The target is a putative gamma-glutamylcyclotransferase from Nocardia. Its binding site combines a stretch of beta strands, rich in valine, methionine and glycine, with neighboring helices that offer hydrophobic side chains bordered by acidic ones. The binder is an 89-residue minibinder that meets this surface with two helices. Every structure and binding outcome here comes from prediction, and nothing has been measured.

Target sequence: MFAYGTLQFGPVLEVLLGRTPEMDVAVARGWRVAALPQRLYPGLVAEPGRMAGGLVLRGLTAADWRIIEAFEDPEYDLRPIELIGYEQPVRTFVWSSAVTGNDWLPEVFVSHHLDRYVERTAQWRQERA

Starting binder: MSDEEKRRRKERRRKFSRWIENMMDRMYENIIFLFRKALNTDDPEEKEDLTEFLYEVAKYLMNFIGWYEYWEEREEMLDEDDDDDWRSR

In silico complex, binder last:
């Protein structure tokens, strides 16, 4: 899975999946990681001339995928996209609704929101135990 | 905050710091590899792709360095904000 937003952070994956999967940096040509109206998490949208950086999560089980799909906003479409250096398309969550004109900045999320996001993700996981 | 909750938060922060350090090491190795490969290719399209990939890996290394430094500063401020807009996703 190509993770360009909140699922690229090891601490989030640890509380969501119970472990941090193996990850590698990846790049999607022709995509933008956009800030969303009234949400802390981003959306991936097609935009010619842009590059989207992220991490490919490896070794996700069927159980991991069920948790991730239940956790993700229903306005995402799970579909394969091409990544530079990958022979096969890799699944990611493409945003289907409105975006802002601003790029989503992971460093802003880390500095202002990550700690609480990890705590809220852990709580979400407990409620579904 | 209970002692058990404090212990869990401390453990998560240790795991986060270790994960950042491991990712920085891997990205450093990847930067060197991609740079050498880009210098040695004659295909202009491949060279452009490798150069863009190198740029993104370098950006991620800088992000991880900044995240490492930030977490060391924020350890004592875990419960400061009570904003609810970041719940599920």
């Amino acid at each position: 899975m190509f993770a360009y937003g909140t699922l690229q952070f090891g601490p989030v994956l640890e509380v969501l999946l119970g472990r941090t999967p193996e990850m590698d940096v990846a790049v999607a040509r022709g995509w933008r990681v956009a800030a969303l109206p009234q949400r802390l998490y981003p959306g991936l949208v097609a935009e010619p001339g842009r590059m989207a950086g992220g991490l490919v999560l490896r070794g996700l089980t069927a159980a991991d995928w069920r948790i991730i799909e239940a956790f993700e906003d229903p306005e995402y479409d799970l579909r394969p996209i091409e990544l530079i250096g990958y022979e096969q398309p890799v699944r990611t969550f493409v945003w289907s609704s409105a975006v802002t004109g601003n790029d989503w900045l992971p460093e802003v999320f880390v500095s202002h929101h990550l700690d609480r996001y990890v705590e809220r993700t852990a709580q979400w996981r407990q409620e579904r135990a | 905050m209970s002692d058990e909750e404090k212990r869990r938060r401390k453990e998560r922060r240790r795991k986060f710091s270790r994960w950042i350090e491991n990712m920085m090491d891997r990205m450093y190795e990847n930067i060197i590899f991609l740079f050498r490969k880009a210098l040695n290719t004659d295909d202009p399209e491949e060279k452009e792709d490798l150069t863009e990939f190198l740029y993104e890996v370098a950006k991620y290394l800088m992000n991880f360095i900044g995240w490492y430094e930030y977490w060391e500063e924020r350890e004592e401020m875990l419960d400061e904000d009570d904003d609810d807009d970041w719940r599920s996703r």

At the start, the binder's first helix lays W19 against target F9, G10, P11, T20 and M23. Its second helix runs from the target's strands, where Y60 sits, to the target's helices, where W67 and W71 rest. Each mutant is made from the best design so far, the incumbent, and compared with it. Mutations carry forward only when their mutant becomes the incumbent.

What do R9Y in the first helix and R87K in the tail do?

Result: Predicted binding is about the same, and the starting design stays. R9 only grazes target E119, while Y9 hydrogen bonds to target D115, with no evident benefit. Position 87 has no lasting contact as either arginine or lysine.

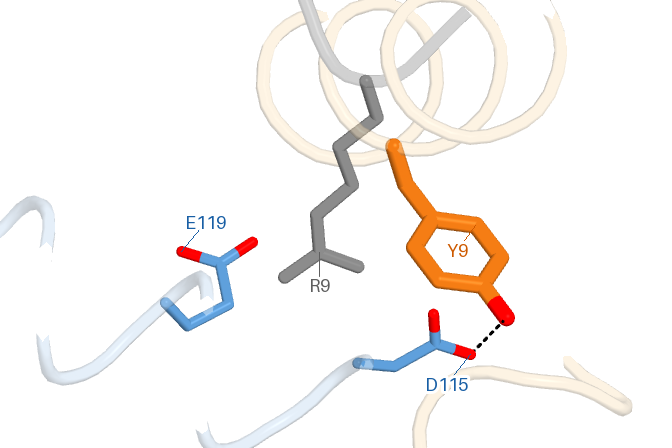
R9Y beside target D115 and E119, with the old side chain in gray, the new one in orange and target residues in blue. Only one of the repeated predictions is pictured each time, with dashes for its possible hydrogen bonds; the description keeps to bonds found in a majority of the models.

How about E52Y in the second helix, with D82A in the tail?

Result: The modelled interaction is essentially unchanged. Tyrosine leans on target M51 just as glutamate does, so the ring finds no new partner. Position 82 stays out of the interface.

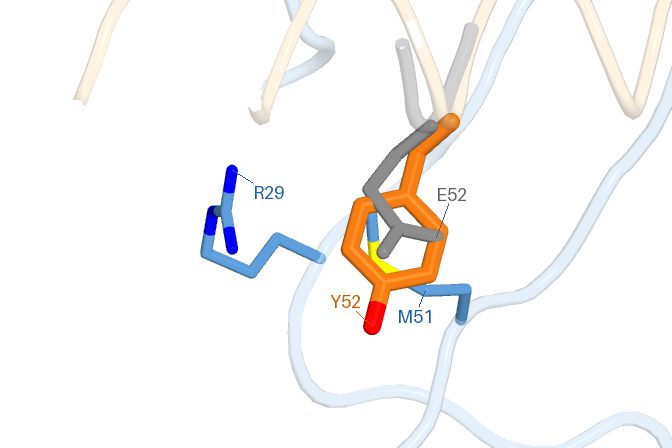
E52Y near target R29 and M51.

What happens when Y60M and W67M replace two aromatics on the second helix?

Result: This mutant is a better predicted binder and becomes the incumbent. M60 gives up the tyrosine's hydrogen bonds to target Q8 and the backbone of target G53 and G54, but still covers those glycines and target V25. M67 keeps target V110 and trades target F9 for E107. Flexible methionines may settle more easily than rigid rings, though neither mutation is tested alone.

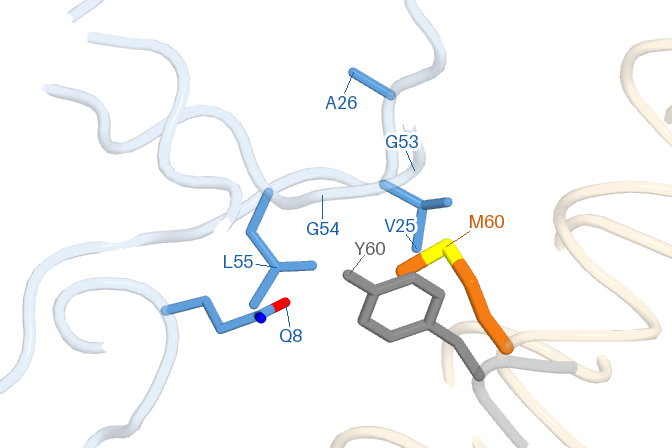
Y60M among target Q8, V25, G53 and G54.

Do K15R and M67I make a difference?

Result: There is no clear predicted gain or loss, so the incumbent holds. On the first helix, K15 only brushes target E14, and arginine finds no regular partner. The branched I67 keeps the hydrophobic contact with target V110 while letting go of target E107.

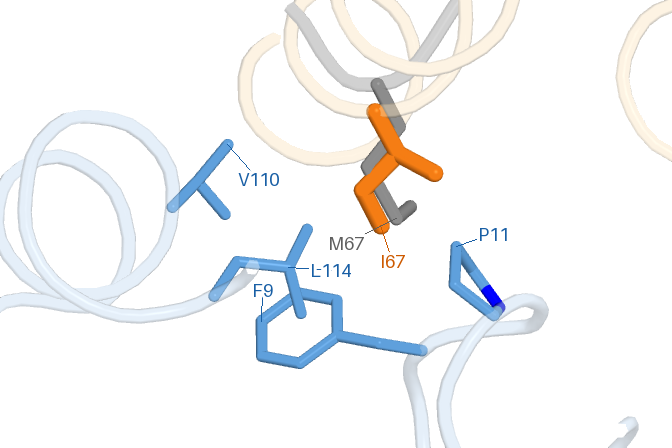
M67I near target F9, P11, V110 and L114, with the old binder laid onto the new pose.

What follows from F53A and F64Y, both on the second helix?

Result: The modelled interaction gets stronger, and both mutations are kept. F64 has no consistent contact, whereas tyrosine, with its added hydroxyl, hydrogen bonds to target Q8. A53 still touches target V27 and I84 despite losing the ring, and binder E56 gains a hydrogen bond to the backbone of target G53. The new polar contacts are a plausible cause, but the credit belongs to the pair.

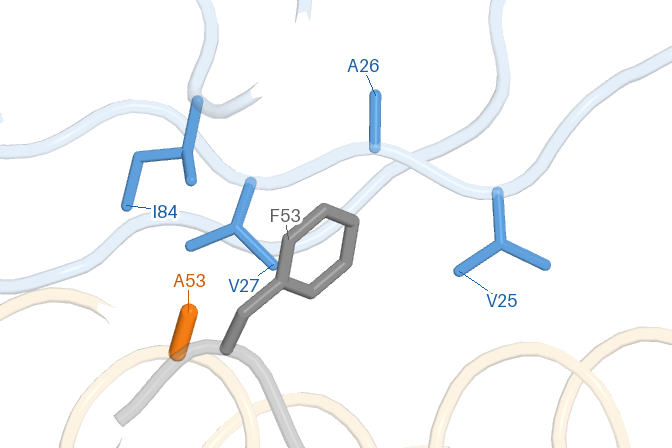
F53A beside target V25, V27 and I84.

How does the binder respond to the larger side chains of N30M and A53W?

Result: It is predicted to bind about as well as the incumbent, which remains. M30 meets target V25 as asparagine does, and W53 has the same partners as alanine, target V27 and I84. Position 53 seems to accept very different sizes.

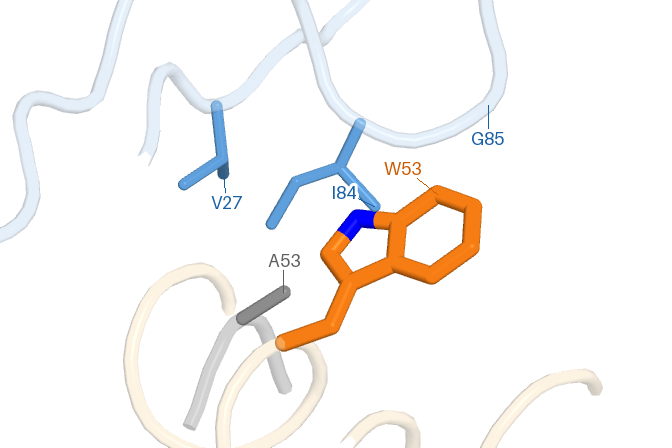
A53W next to target V27, I84 and G85.

What if R26T removes a charge and E52K reverses another?

Result: Predicted binding hardly moves, and neither mutation is kept. T26 loses the arginine's salt bridge to target E22 and its hydrogen bond to the backbone of target M23, but picks up target V25. K52 still lies against target M51, suggesting that this contact depends little on charge.

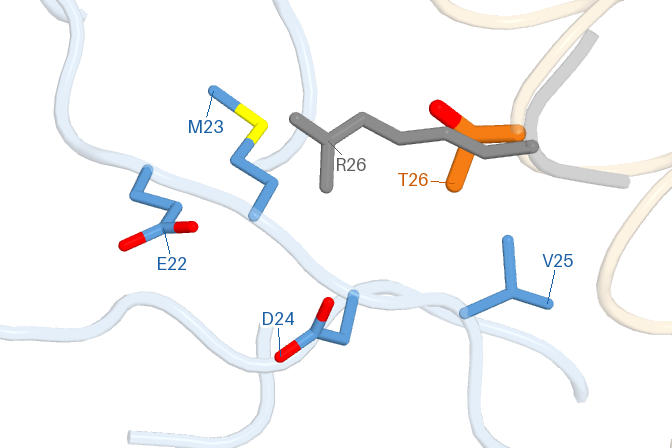
R26T alongside target E22, M23, D24 and V25.

What comes of E56D, V57A and Y70F on the second helix?

Result: This is a large predicted loss, and the mutant is dropped. It cannot be placed reliably on the target, so its contacts are unknown. In the incumbent, E56 touches target V27 and M51, V57 touches target V25, and E56 and Y70 hydrogen bond to the target backbone at G53 and S111, respectively. Shortening two neighbors over the strands may remove too much support, but the three effects cannot be separated.

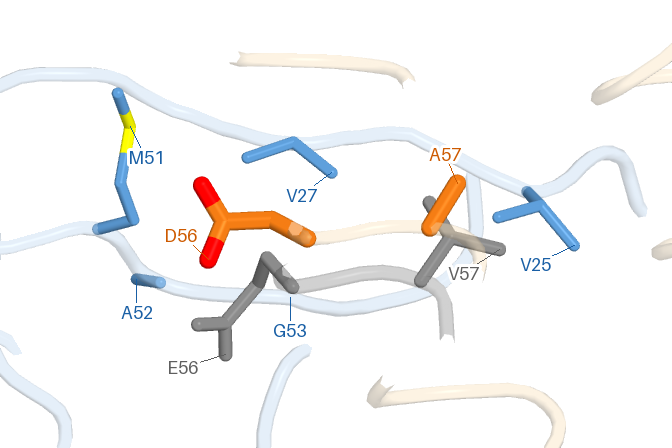
E56D and V57A with target V25, V27, M51 and G53.

How do R12L and W19F on the first helix fare?

Result: The mutant is predicted to bind more tightly and takes over as incumbent. R12 scarcely reaches target E119, while leucine nestles against target P11, D115 and V118. F19 keeps target F9, G10 and M23, releases target Q8 and L55, and adds target P11. Together they appear to give a better hydrophobic fit around that proline.

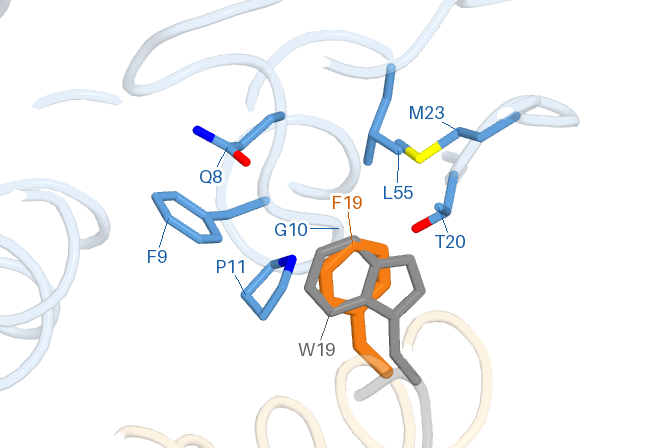
W19F among target Q8, F9, G10, P11, M23 and L55.

What is the effect of introducing charges with M67K and W71D?

Result: The modelled interaction gets much weaker, so the incumbent stands. M67 lies against target F9, P106, E107 and V110, and W71 covers target V110 and L114. In their place, K67 offers only a hydrogen bond to target S111, and D71 disengages. This largely nonpolar patch is probably a poor home for charged groups, which prefer water.

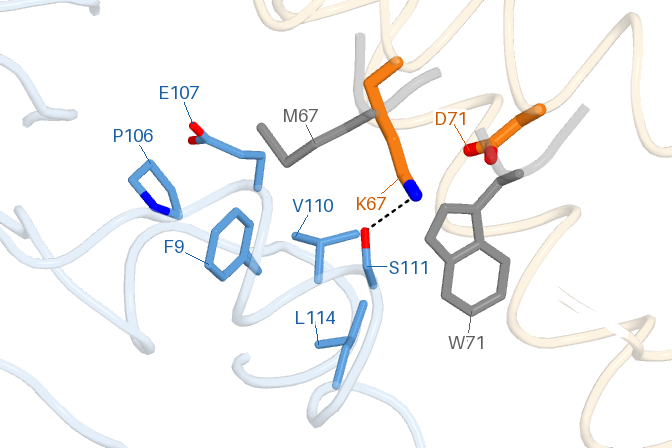
M67K and W71D facing target F9, P106, E107, V110, S111 and L114.

Where do E56V and W71L lead?

Result: The mutant is a poorer predicted binder and is set aside. V56 preserves the contacts with target V27 and M51, but L71 fails to hold target V110 and L114, and binder M67 loses target F9. The contacts point toward the missing tryptophan, although this pair cannot establish that.

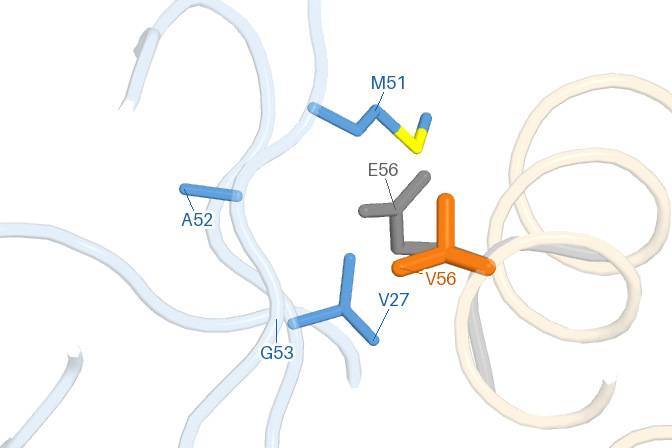
E56V over target V27, M51, A52 and G53.

What about L12N on the first helix and D49W on the second?

Result: The pair is predicted to bind more weakly and is not retained. Polar N12 abandons the leucine's contacts with target P11, D115 and V118. W49 rests on target R29 and I84, but the salt bridges from binder D49 and E52 to that arginine disappear. Either mutation could contribute.

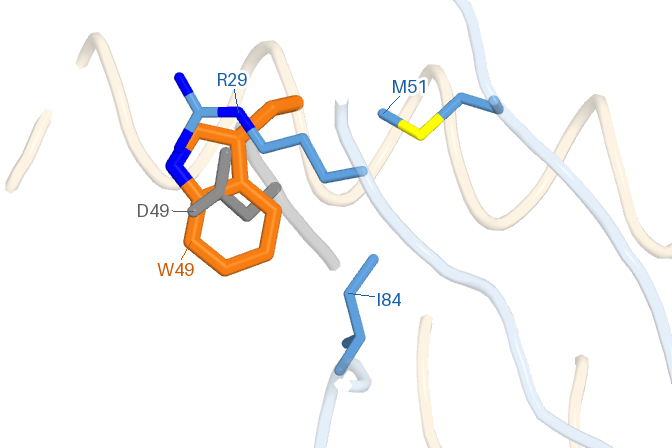
D49W beside target R29, M51 and I84.

How does the combination of D25P, D49I and N63D turn out?

Result: It is expected to be a stronger binder and becomes the incumbent. I49 exchanges the salt bridge with target R29 for packing against that residue and target I84. D63 settles against target P106, despite the like charge of target E107 nearby, and P25 sits outside the interface. Binder E56 also regains its hydrogen bond to the backbone of target G53. No single mutation can claim the gain, but the salt bridges to target R29 look dispensable, which casts suspicion on L12N in the previous mutant.

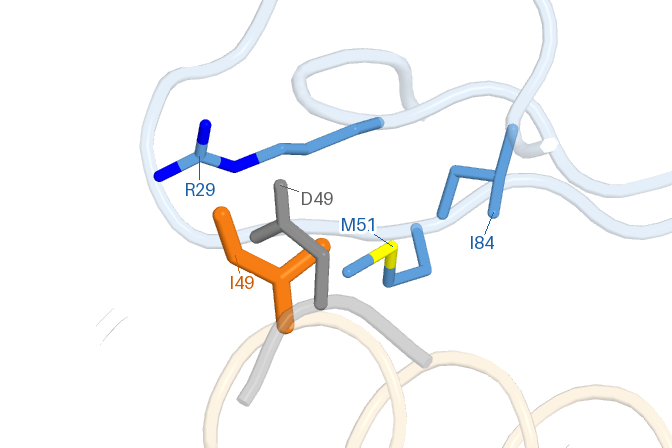
D49I beside target R29, M51 and I84.

What do F19N and Y64G, one on each helix, bring?

Result: The mutant is a far poorer predicted binder, and the incumbent stays. N19 touches target G10 and hydrogen bonds to its backbone, but loses the ring's contacts with target F9, P11 and M23. G64 has no side chain to engage target Q8, and glycine may also loosen the helix. The new hydrogen bond apparently cannot make up for two missing aromatics.

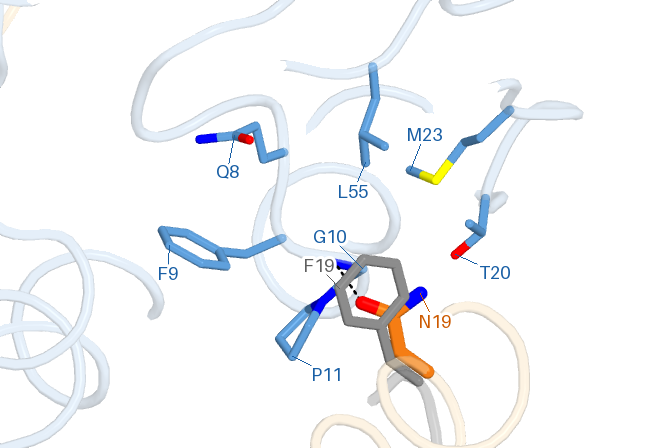
F19N among target F9, G10, P11 and M23.

What happens with two leucines, E56L and W71L?

Result: Predicted binding is comparable, leaving the incumbent in place. L56 loses the hydrogen bond to target G53 but lies across target V27, M51, A52 and G53. L71 keeps target V110 and loses target L114. The whole binder shifts, and its R9 forms a salt bridge with target E119. That rearrangement may explain why W71L is tolerated in this setting.

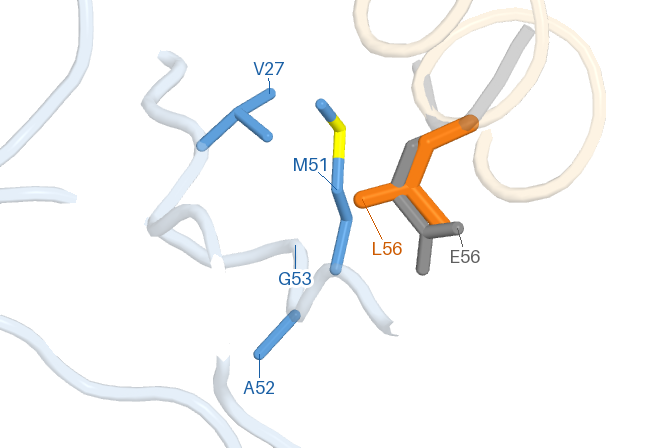
E56L over target V27, M51, A52 and G53.

Does moving a negative charge, through N30E and E56V, matter?

Result: The modelled interaction holds level, and the mutant is not adopted. E30 touches target V25 as asparagine does. V56 retains target V27 and M51 while losing target A52 and the backbone hydrogen bond, so that bond seems optional.

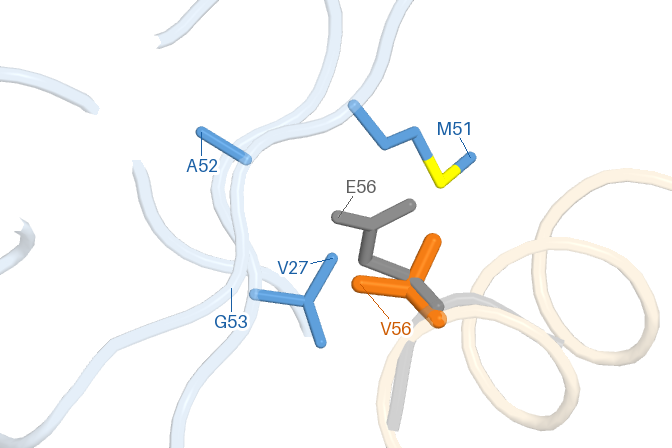
E56V near target V27, M51, A52 and G53.

How do R26K and Y28K on the first helix compare with the incumbent?

Result: The mutant is expected to bind similarly, so nothing carries forward. K26 preserves the salt bridge to target E22 and the hydrogen bond to the backbone of target M23. It adds a salt bridge to target D24, to no apparent advantage. Position 28 does not engage the target in either form.

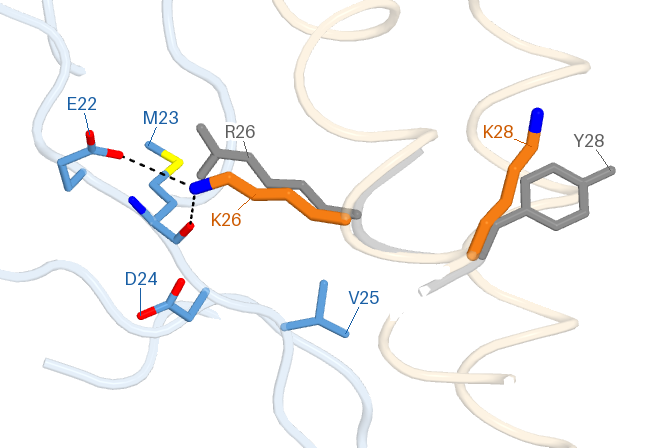
R26K and Y28K with target E22, M23, D24 and V25.

What does E56V do when paired with Y55E?

Result: Predicted affinity stays about the same, as does the incumbent. Position 55 has no persistent target partner before or after, and V56 again keeps target V27 and M51. Valine's presence in two neutral mutants suggests that the earlier loss with E56V and W71L owes more to position 71, though the incumbent differs.

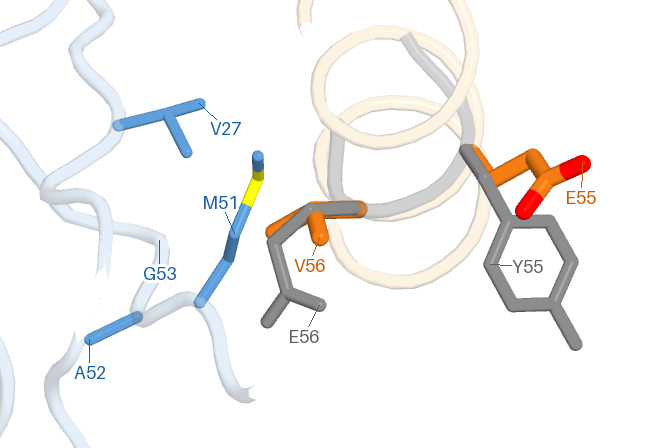
E56V and Y55E with target V27, M51, A52 and G53.

The best design overall is the incumbent created by D25P, D49I and N63D, which also carries R12L, W19F, F53A, Y60M, F64Y and W67M. It is a far better predicted binder than the start, and its interface is modelled with confidence.

Final binder: MSDEEKRRRKELRRKFSRFIENMMPRMYENIIFLFRKALNTDDPEEKEILTEALYEVAKMLMDYIGMYEYWEEREEMLDEDDDDDWRSR

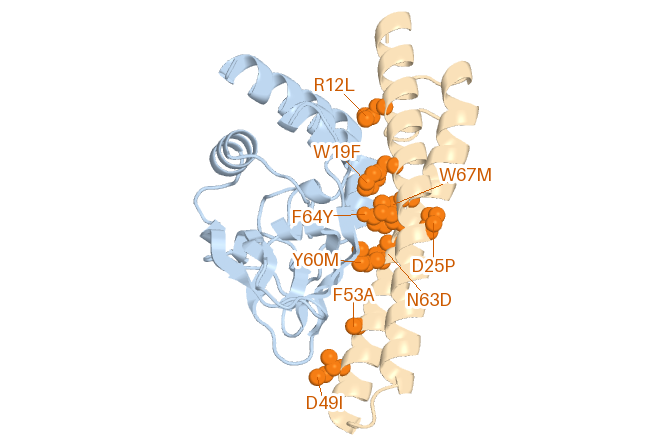
The final complex, with the target in pale blue, the binder in pale orange and side chains that differ from the start as orange spheres.

Against this target, the predictions favor broad hydrophobic coverage with a few polar partners, although every preference is inferred from mutations made in groups. On the binder's first helix, they favor leucine at 12 and phenylalanine at 19 around target P11, alongside the unvaried F16. On the second, they favor isoleucine at 49 by target R29 and I84, methionine at 60 over target G53 and G54, and tyrosine at 64 to hydrogen bond with target Q8. The patch around target V110 and L114 suits methionine or isoleucine at binder position 67 and tryptophan at 71, where leucine is less dependable.

There is more freedom at binder positions 26, 30, 52 and 53, and position 56 can cover target V27 and M51 with glutamate, leucine or valine. Extra salt bridges show little predicted benefit. The changes to avoid are those found in the predicted losses: charging 67 and 71, stripping the rings from 19 and 64, shortening 56 and 57 while removing the hydroxyl at 70, and probably placing a small polar residue at 12.